A Helical Minibinder for a Single-Stranded DNA-Binding Protein

Our target is the single-stranded DNA-binding protein of Negativicoccus succinicivorans.

Here is its sequence: MNEVTLVGAIDGEIKAFQGERSTKASFRLVTSRTFNGKEFSDRHNIVLWGDKAQAAADHLTAGDVVMVKGRIGTRKYTKKDGTDAYITEITAYGIYKEVVGTNTNRDEVKVKASGLLKVNDEDIPF

We start from this 85-residue minibinder: SEESRLLSELGFFAQLFAQGNLSDAEMRRDVRRLARSPRRRRIVLDLLRDFRRDMEKFATDPEERSLAEAFAEFARRAMAFLASQ

Predicted complex (target, then binder):
Amino acid sequence: MNEVTLVGAIDGEIKAFQGERSTKASFRLVTSRTFNGKEFSDRHNIVLWGDKAQAAADHLTAGDVVMVKGRIGTRKYTKKDGTDAYITEITAYGIYKEVVGTNTNRDEVKVKASGLLKVNDEDIPF
Amino acid sequence: SEESRLLSELGFFAQLFAQGNLSDAEMRRDVRRLARSPRRRRIVLDLLRDFRRDMEKFATDPEERSLAEAFAEFARRAMAFLASQ
């Protein structure tokens, strides 16, 4: 079994590539924990493809709190100097934006659905 | 749209392939499922060809080139499998 669920904040730019038919989005996700009164953070590489990638590029930005569901994997590549390098990525099949309270005085109640809002309804059947 | 959903699934499988996390049996099963009708088969074949082309254009460093090469190999295997069906 290889399943990852993370909740964290988007760190930095969402990088999007739009080819003729291909769409890829990638970003770092920061998760935090406290141990002995000290905060620790981890950065995770998130990759999305297709309509999920487009939805992330259209609807998400740095600082947004999201839940990511996917699979984690590591791949090797050769750097310019001929040495091996590794990249660990979470390939997401689900991404959900946390929706926190909004000001309802402006009739924005319908945009506040729940604590999490699915960025794309389509799921990978795993 | 259906094309967008198929692209998301193909990208997901190609990424798993690039990570060494997709066996030949798994690839054949998943690709057969996506291409379960003549119309879907045509869409999937078009998307696989476009993956290779797009990845070649956007790969600018060794990490991206390695990914593009893996996607090209995934696409080659998937198209060869579909042609054998």
């Amino acid at each position: 079994m290889n399943e990852v669920t993370l909740v964290g904040a988007i760190d930095g730019e969402i990088k999007a590539f739009q080819g003729e038919r291909s769409t890829k989005a990638s970003f770092r996700l920061v998760t935090s924990r406290t141990f002995n009164g000290k905060e620790f953070s981890d950065r995770h590489n998130i990759v999305l493809w297709g309509d999920k990638a487009q939805a992330a590029a259209d609807h998400l930005t740095a600082g947004d709190v999201v839940m990511v569901k996917g699979r984690i994997g590591t791949r090797k590549y050769t750097k310019k100097d001929g040495t091996d390098a590794y990249i660990t990525e979470i390939t997401a099949y689900g991404i959900y934006k946390e929706v926190v309270g909004t000001n309802t005085n402006r009739d924005e109640v319908k945009v506040k659905a729940s604590g999490l809002l699915k960025v794309n309804d389509e799921d990978i059947p795993f | 749209s259906e094309e967008s959903r198929l692209l998301s699934e193909l990208g997901f499988f190609a990424q798993l392939f690039a990570q060494g996390n997709l066996s030949d049996a798994e690839m054949r099963r998943d690709v057969r499922r996506l291409a379960r009708s003549p119309r879907r088969r045509r869409i999937v074949l078009d998307l696989l060809r476009d993956f290779r082309r797009d990845m070649e254009k956007f790969a600018t460093d060794p990490e991206e080139r390695s990914l593009a090469e893996a996607f090209a190999e995934f696409a080659r295997r998937a198209m060869a499998f579909l042609a054998s069906q």

The site is mostly strands, presenting the target's Phe17, Trp49, Arg75, Glu89 and Thr91, beside a loop running from Gly19 to Ser22. Binder helices 1, 3 and 4 face it. Every structure and effect here is a computed prediction, and real binding may differ.

We substitute only binder residues, and judge each variant against the baseline, the best design so far.

1. After p.Ala18Lys, predicted binding is sharply reduced. Ala18, in helix 1, just grazes the target's Arg75; with lysine, no reliable complex emerges. A long, positive side chain may be both crowded and repelled beside that arginine.

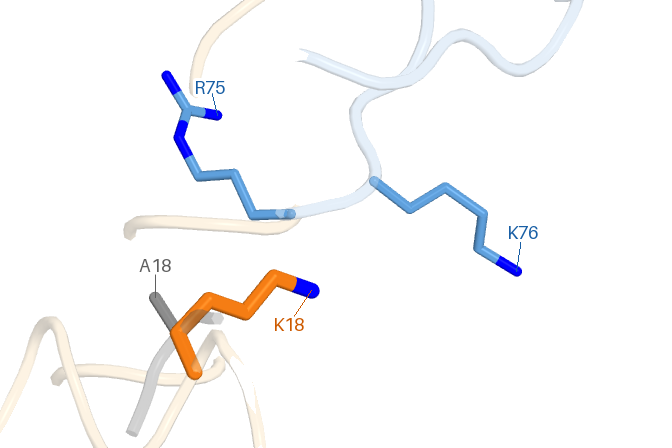
The p.Ala18Lys site near target Arg75 and Lys76, with the old side chain gray, the new one orange and target residues blue. Throughout, dashed lines are the polar contacts of just the one model drawn; the text follows the consensus of the predictions, so the two can differ.

2. For p.Phe12Gln, predicted affinity stays near the baseline. In helix 1, Phe12 lies against the target's Arg71, Thr91, Ala92, Tyr93 and Phe126. Glutamine only brushes Arg71, and binder Ser8 loses its hydrogen bonds to target Trp49 and Asp51. The contacts don't explain why so much loss is tolerated. We keep phenylalanine.

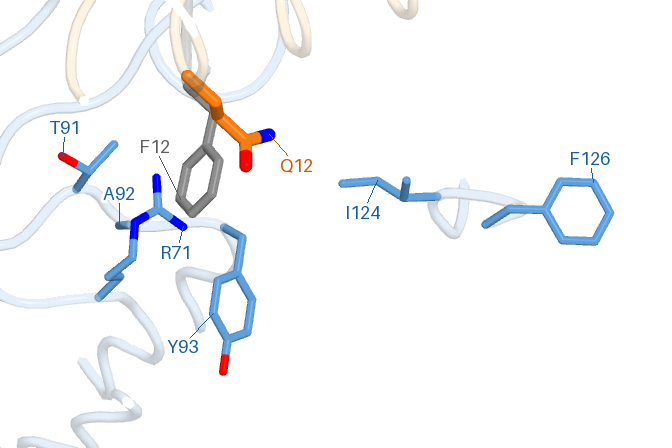
Here is p.Phe12Gln with target Arg71, Thr91, Tyr93 and Phe126.

3. The substitution p.Arg53Gln leaves the modelled complex about as stable as before. Arg53, in helix 3, forms a salt bridge with the target's Glu20, while glutamine finds no lasting partner. That bridge seems to be worth little, and the baseline stands.

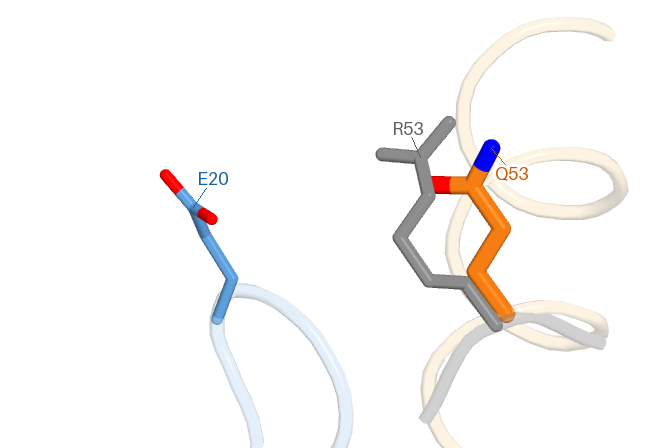
This is p.Arg53Gln beside target Glu20.

4. Next, p.Phe58Met makes predicted binding stronger. Phe58, in helix 3, rests against the target's Phe17 and Lys24; methionine keeps only Phe17. Binder Lys57 now reaches Phe17 and the backbone of target Gln18, while binder Leu7 shifts to the target's Arg21 and Ser8 loses a hydrogen bond. A flexible hydrophobic chain perhaps lets the helix settle better. We carry Met58 forward.

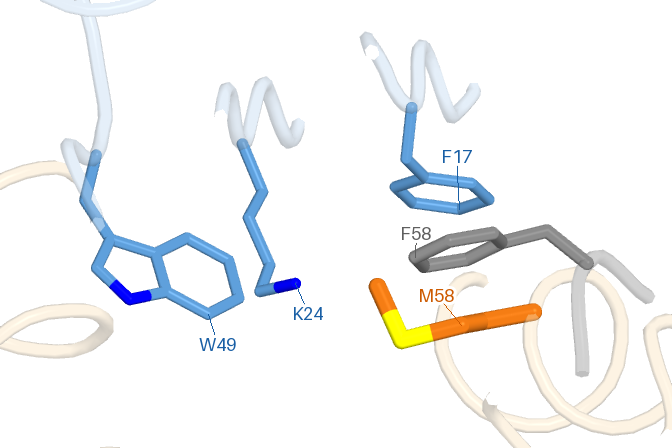
We see p.Phe58Met with target Phe17, Lys24 and Trp49.

5. The takeaway for p.Asp54Gln is that predicted binding deteriorates severely. From helix 3, Asp54 hydrogen-bonds to the backbone of the target's Glu20, Arg21 and Ser22, and to the Ser22 side chain. Glutamine yields no dependable placement of the binder. A short carboxylate suits a loop offering several hydrogen-bond donors, and a longer, neutral amide probably cannot stand in.

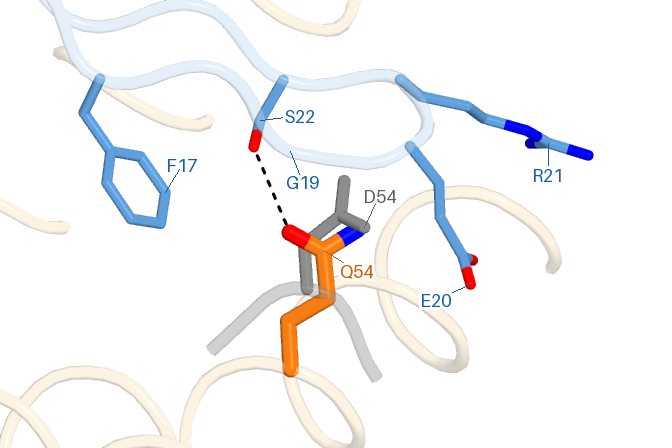
Here is p.Asp54Gln at target Phe17 and the Gly19 to Ser22 loop.

6. With p.Arg53Ser, predicted binding improves. In this baseline, neither arginine nor serine holds a persistent target contact, and the only gain is binder Phe12 meeting target Phe126. Glutamine made no difference here earlier, so removing the charge is unlikely to be the whole story, and the contacts leave the cause open. Ser53 joins the baseline.

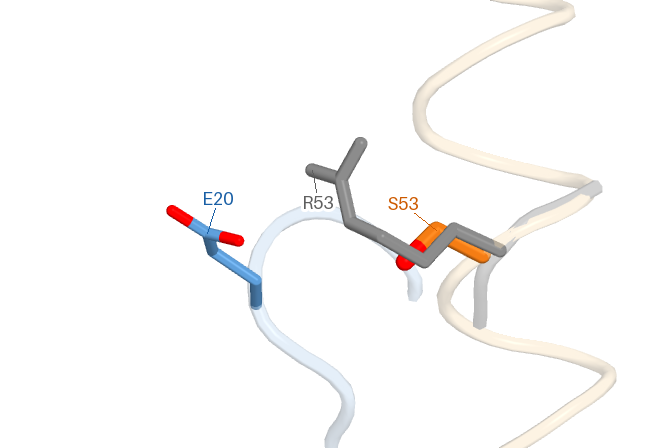
This is p.Arg53Ser near target Glu20.

7. For p.Glu73Arg, predicted affinity falls below the baseline. Neither side chain at this helix 4 position engages the target. Yet binder Ser4 loses its hydrogen bond to target Asp51, and binder Lys57 lets go of Phe17 and Gln18. The charge reversal presumably acts indirectly, and we keep glutamate.

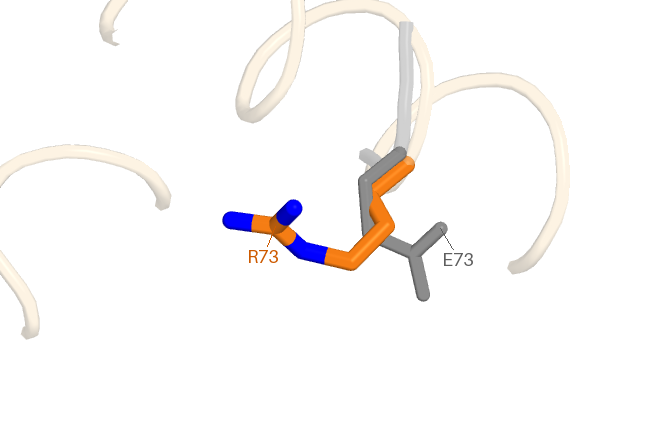
The p.Glu73Arg site has no target residue close enough to draw.

8. The substitution p.Asp54Lys greatly destabilizes the modelled complex. Aspartate's hydrogen bonds with the target's Glu20 to Ser22 give way to no credible binding arrangement. Lysine is longer and donates hydrogen bonds where aspartate accepts them. Together with glutamine, it suggests that this loop wants a short, negative acceptor.

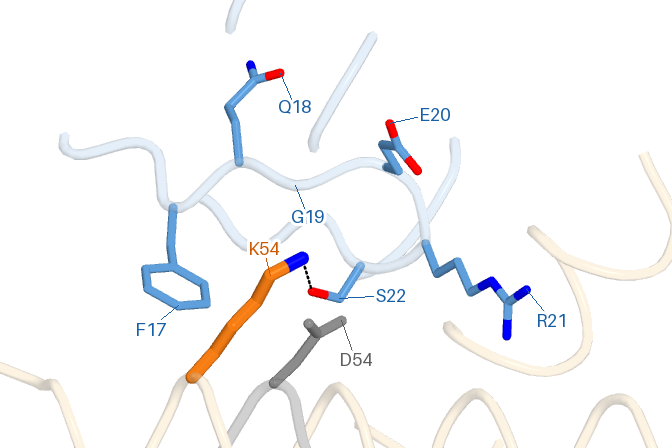
We see p.Asp54Lys against target residues Phe17 through Ser22.

9. Now p.Leu67Val makes predicted binding stronger. In helix 4, both side chains lean on the target's Arg75. Binder Met58 gains contact with target Lys24, while Lys57 releases Phe17 and Gln18. The smaller hydrophobic group may let the neighboring helices seat more comfortably. We adopt Val67.

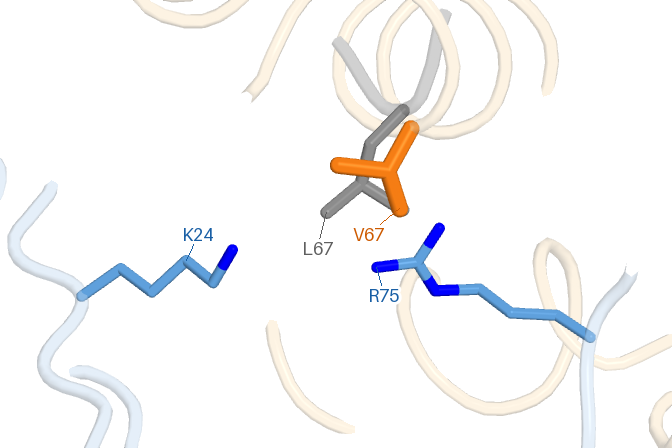
Here is p.Leu67Val with target Lys24 and Arg75.

10. As for p.Gln19Met, predicted binding deteriorates. Gln19, in helix 1, touches the target's Gly73 and hydrogen-bonds to Glu89. Methionine preserves the touch but has no donor for that carboxylate, which likely accounts for the decline. Glutamine stays.

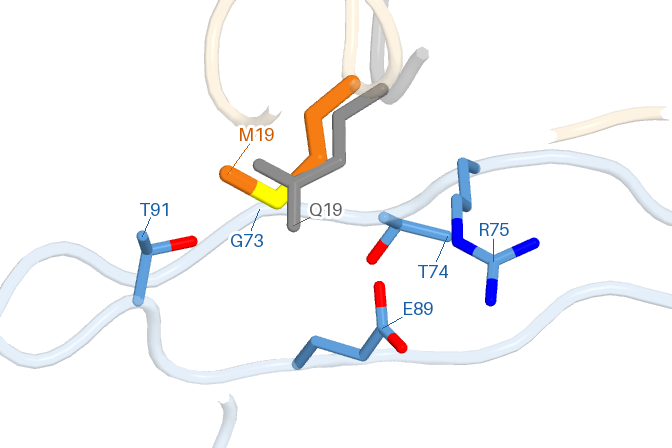
This is p.Gln19Met with target Gly73, Glu89 and Thr91.

11. After p.Phe51Arg, predicted binding is reduced. The binder's Phe51, in helix 3, sits against the target's Trp49. Arginine instead hydrogen-bonds to Ser22 and approaches Arg21, a like charge. Binder Met55 also leaves Trp49, and Glu63 loses its salt bridge to target Lys15. New contacts along helix 1 apparently cannot repay the repulsion and lost hydrophobic cover, so phenylalanine stays.

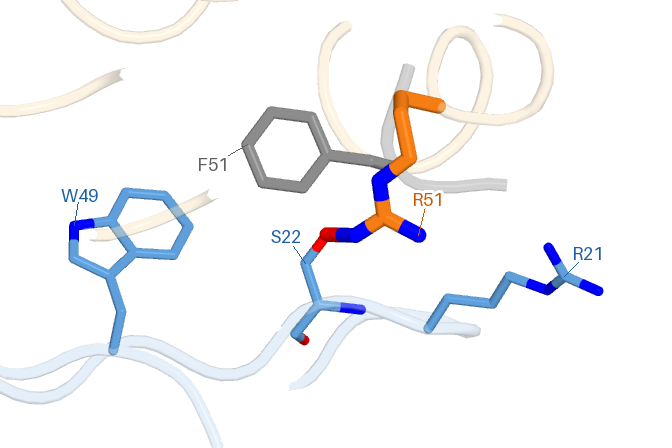
We see p.Phe51Arg among target Arg21, Ser22 and Trp49.

12. For p.Gly11Asp, predicted affinity drops far below the baseline. Gly11, in helix 1, makes a backbone hydrogen bond to the target's Trp49. With aspartate, the binder cannot be placed with confidence. So close an approach probably leaves no room for a charged side chain.

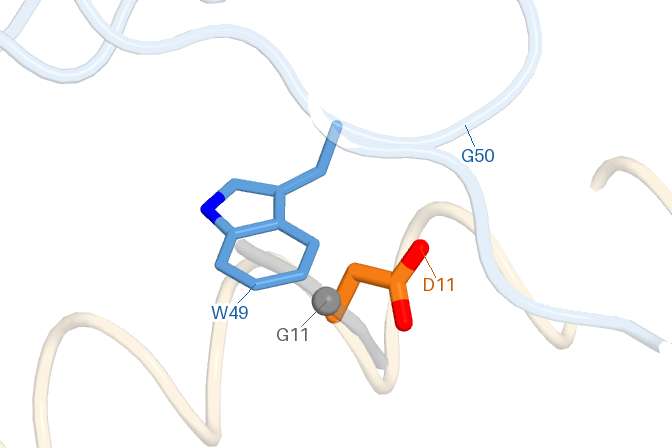
Here is p.Gly11Asp beside target Trp49 and Gly50.

13. The substitution p.Phe51Tyr strongly destabilizes the modelled complex. Both rings contact the target's Trp49, so the contacts alone don't explain it. The added hydroxyl may be poorly accommodated. Since arginine also fared worse, this position seems to prefer a purely nonpolar group.

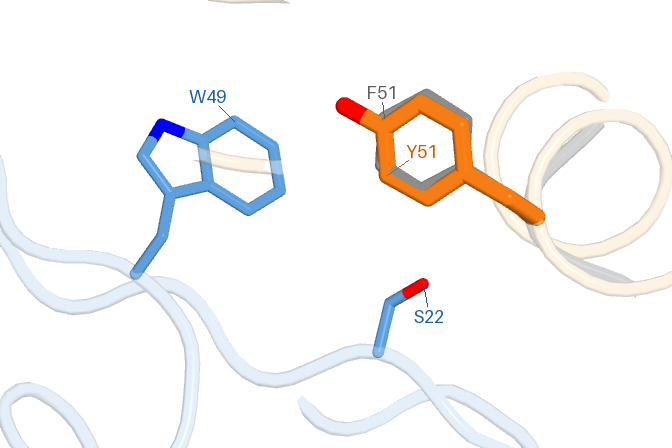
This is p.Phe51Tyr with target Ser22 and Trp49.

14. Then p.Glu9Lys makes predicted binding essentially no different. In helix 1, Glu9 rests against the target's Phe126, whereas lysine forms a salt bridge with Asp123. Trading one contact with the target's tail for another seems to be an even exchange, and we retain glutamate.

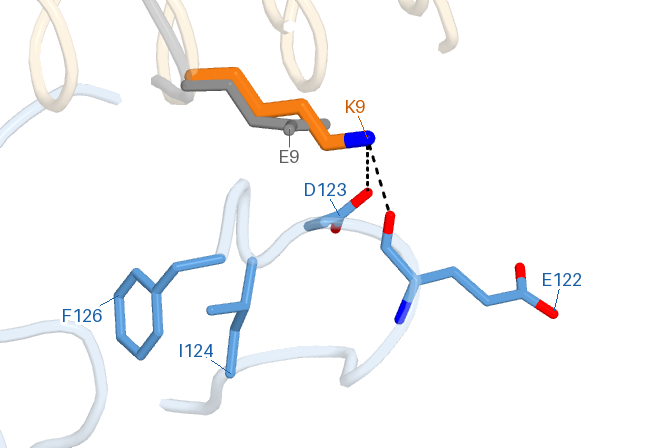
We see p.Glu9Lys near target Glu122, Asp123 and Phe126.

15. The takeaway for p.Gln15Ile is that predicted binding deteriorates sharply. Gln15, in helix 1, nestles against the target's Val47 and Thr91 and hydrogen-bonds to Trp49 and Glu89. Isoleucine only skims Trp49 and Thr91, and the binder shifts. Despite new helix 3 contacts, Gly11 loses its bond to Trp49, and Phe12 leaves Thr91 and Tyr93. Glutamine's amide, able to both donate and accept, appears to hold the helix in register.

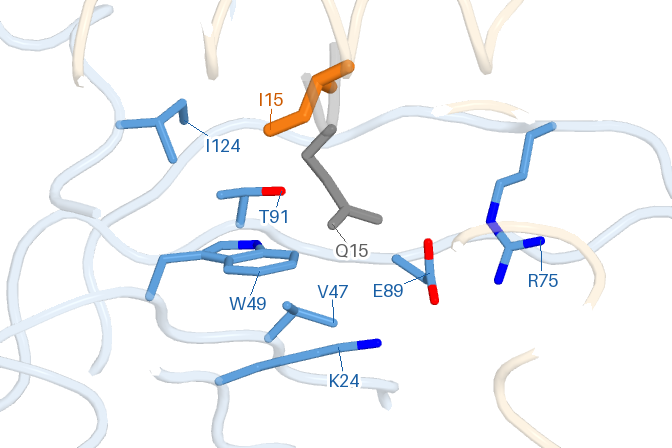
Here is p.Gln15Ile with target Val47, Trp49, Glu89 and Thr91.

16. After p.Phe12Gln on the current baseline, predicted binding is about unchanged. Phenylalanine contacts the target's Thr91, Tyr93 and Phe126, and glutamine keeps only Thr91. Binder Ser8 gains a hydrogen bond to the Trp49 backbone, while Gln19 loses its bond to Glu89. Again the ring looks dispensable, and the baseline stands.

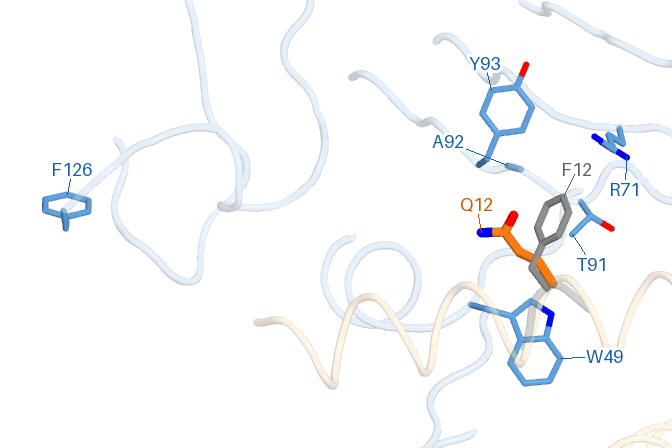
This is p.Phe12Gln with target Thr91, Tyr93 and Phe126.

Our best design is therefore p.Arg53Ser+p.Phe58Met+p.Leu67Val. It has a confidently modelled interface and is predicted to bind far better than the starting design.

Its sequence is: SEESRLLSELGFFAQLFAQGNLSDAEMRRDVRRLARSPRRRRIVLDLLRDFRSDMEKMATDPEERSVAEAFAEFARRAMAFLASQ

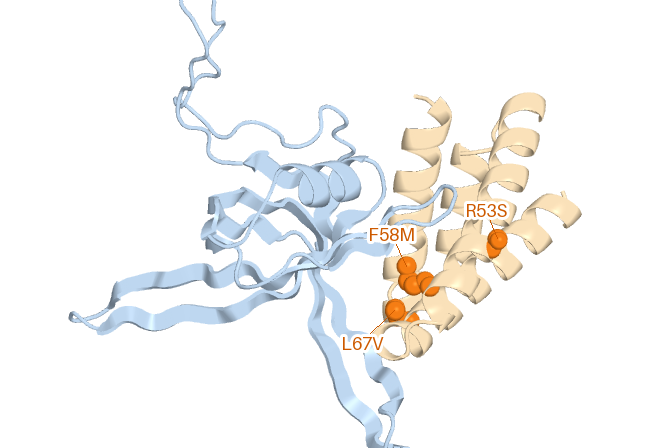
The whole final complex shows the target in pale blue, the binder in pale orange and the substituted side chains as orange spheres.

So what does this target want? The predictions favor a binder with aspartate at 54 to grip the target's Glu20 to Ser22 loop. Around the target's Trp49, they favor glycine at 11, phenylalanine at 51 and glutamine at 15. That glutamine and the one at 19 both supply hydrogen bonds to target Glu89.

They also favor modest side chains nearby: methionine at 58 against target Phe17 and Lys24, valine at 67 and alanine at 18 by target Arg75, and serine at 53. In the final model, binder Asp61, Glu63 and Glu64 pair with target Lys15, and Glu3 and Asp50 with Arg21, though none of these is tested by substitution. Binder positions 9 and 12 appear more forgiving.

The predictions argue against longer, non-acidic side chains at 54, nonpolar replacements at 15 and 19, aspartate at 11, polar groups at 51, and positive charge at 18 or 73.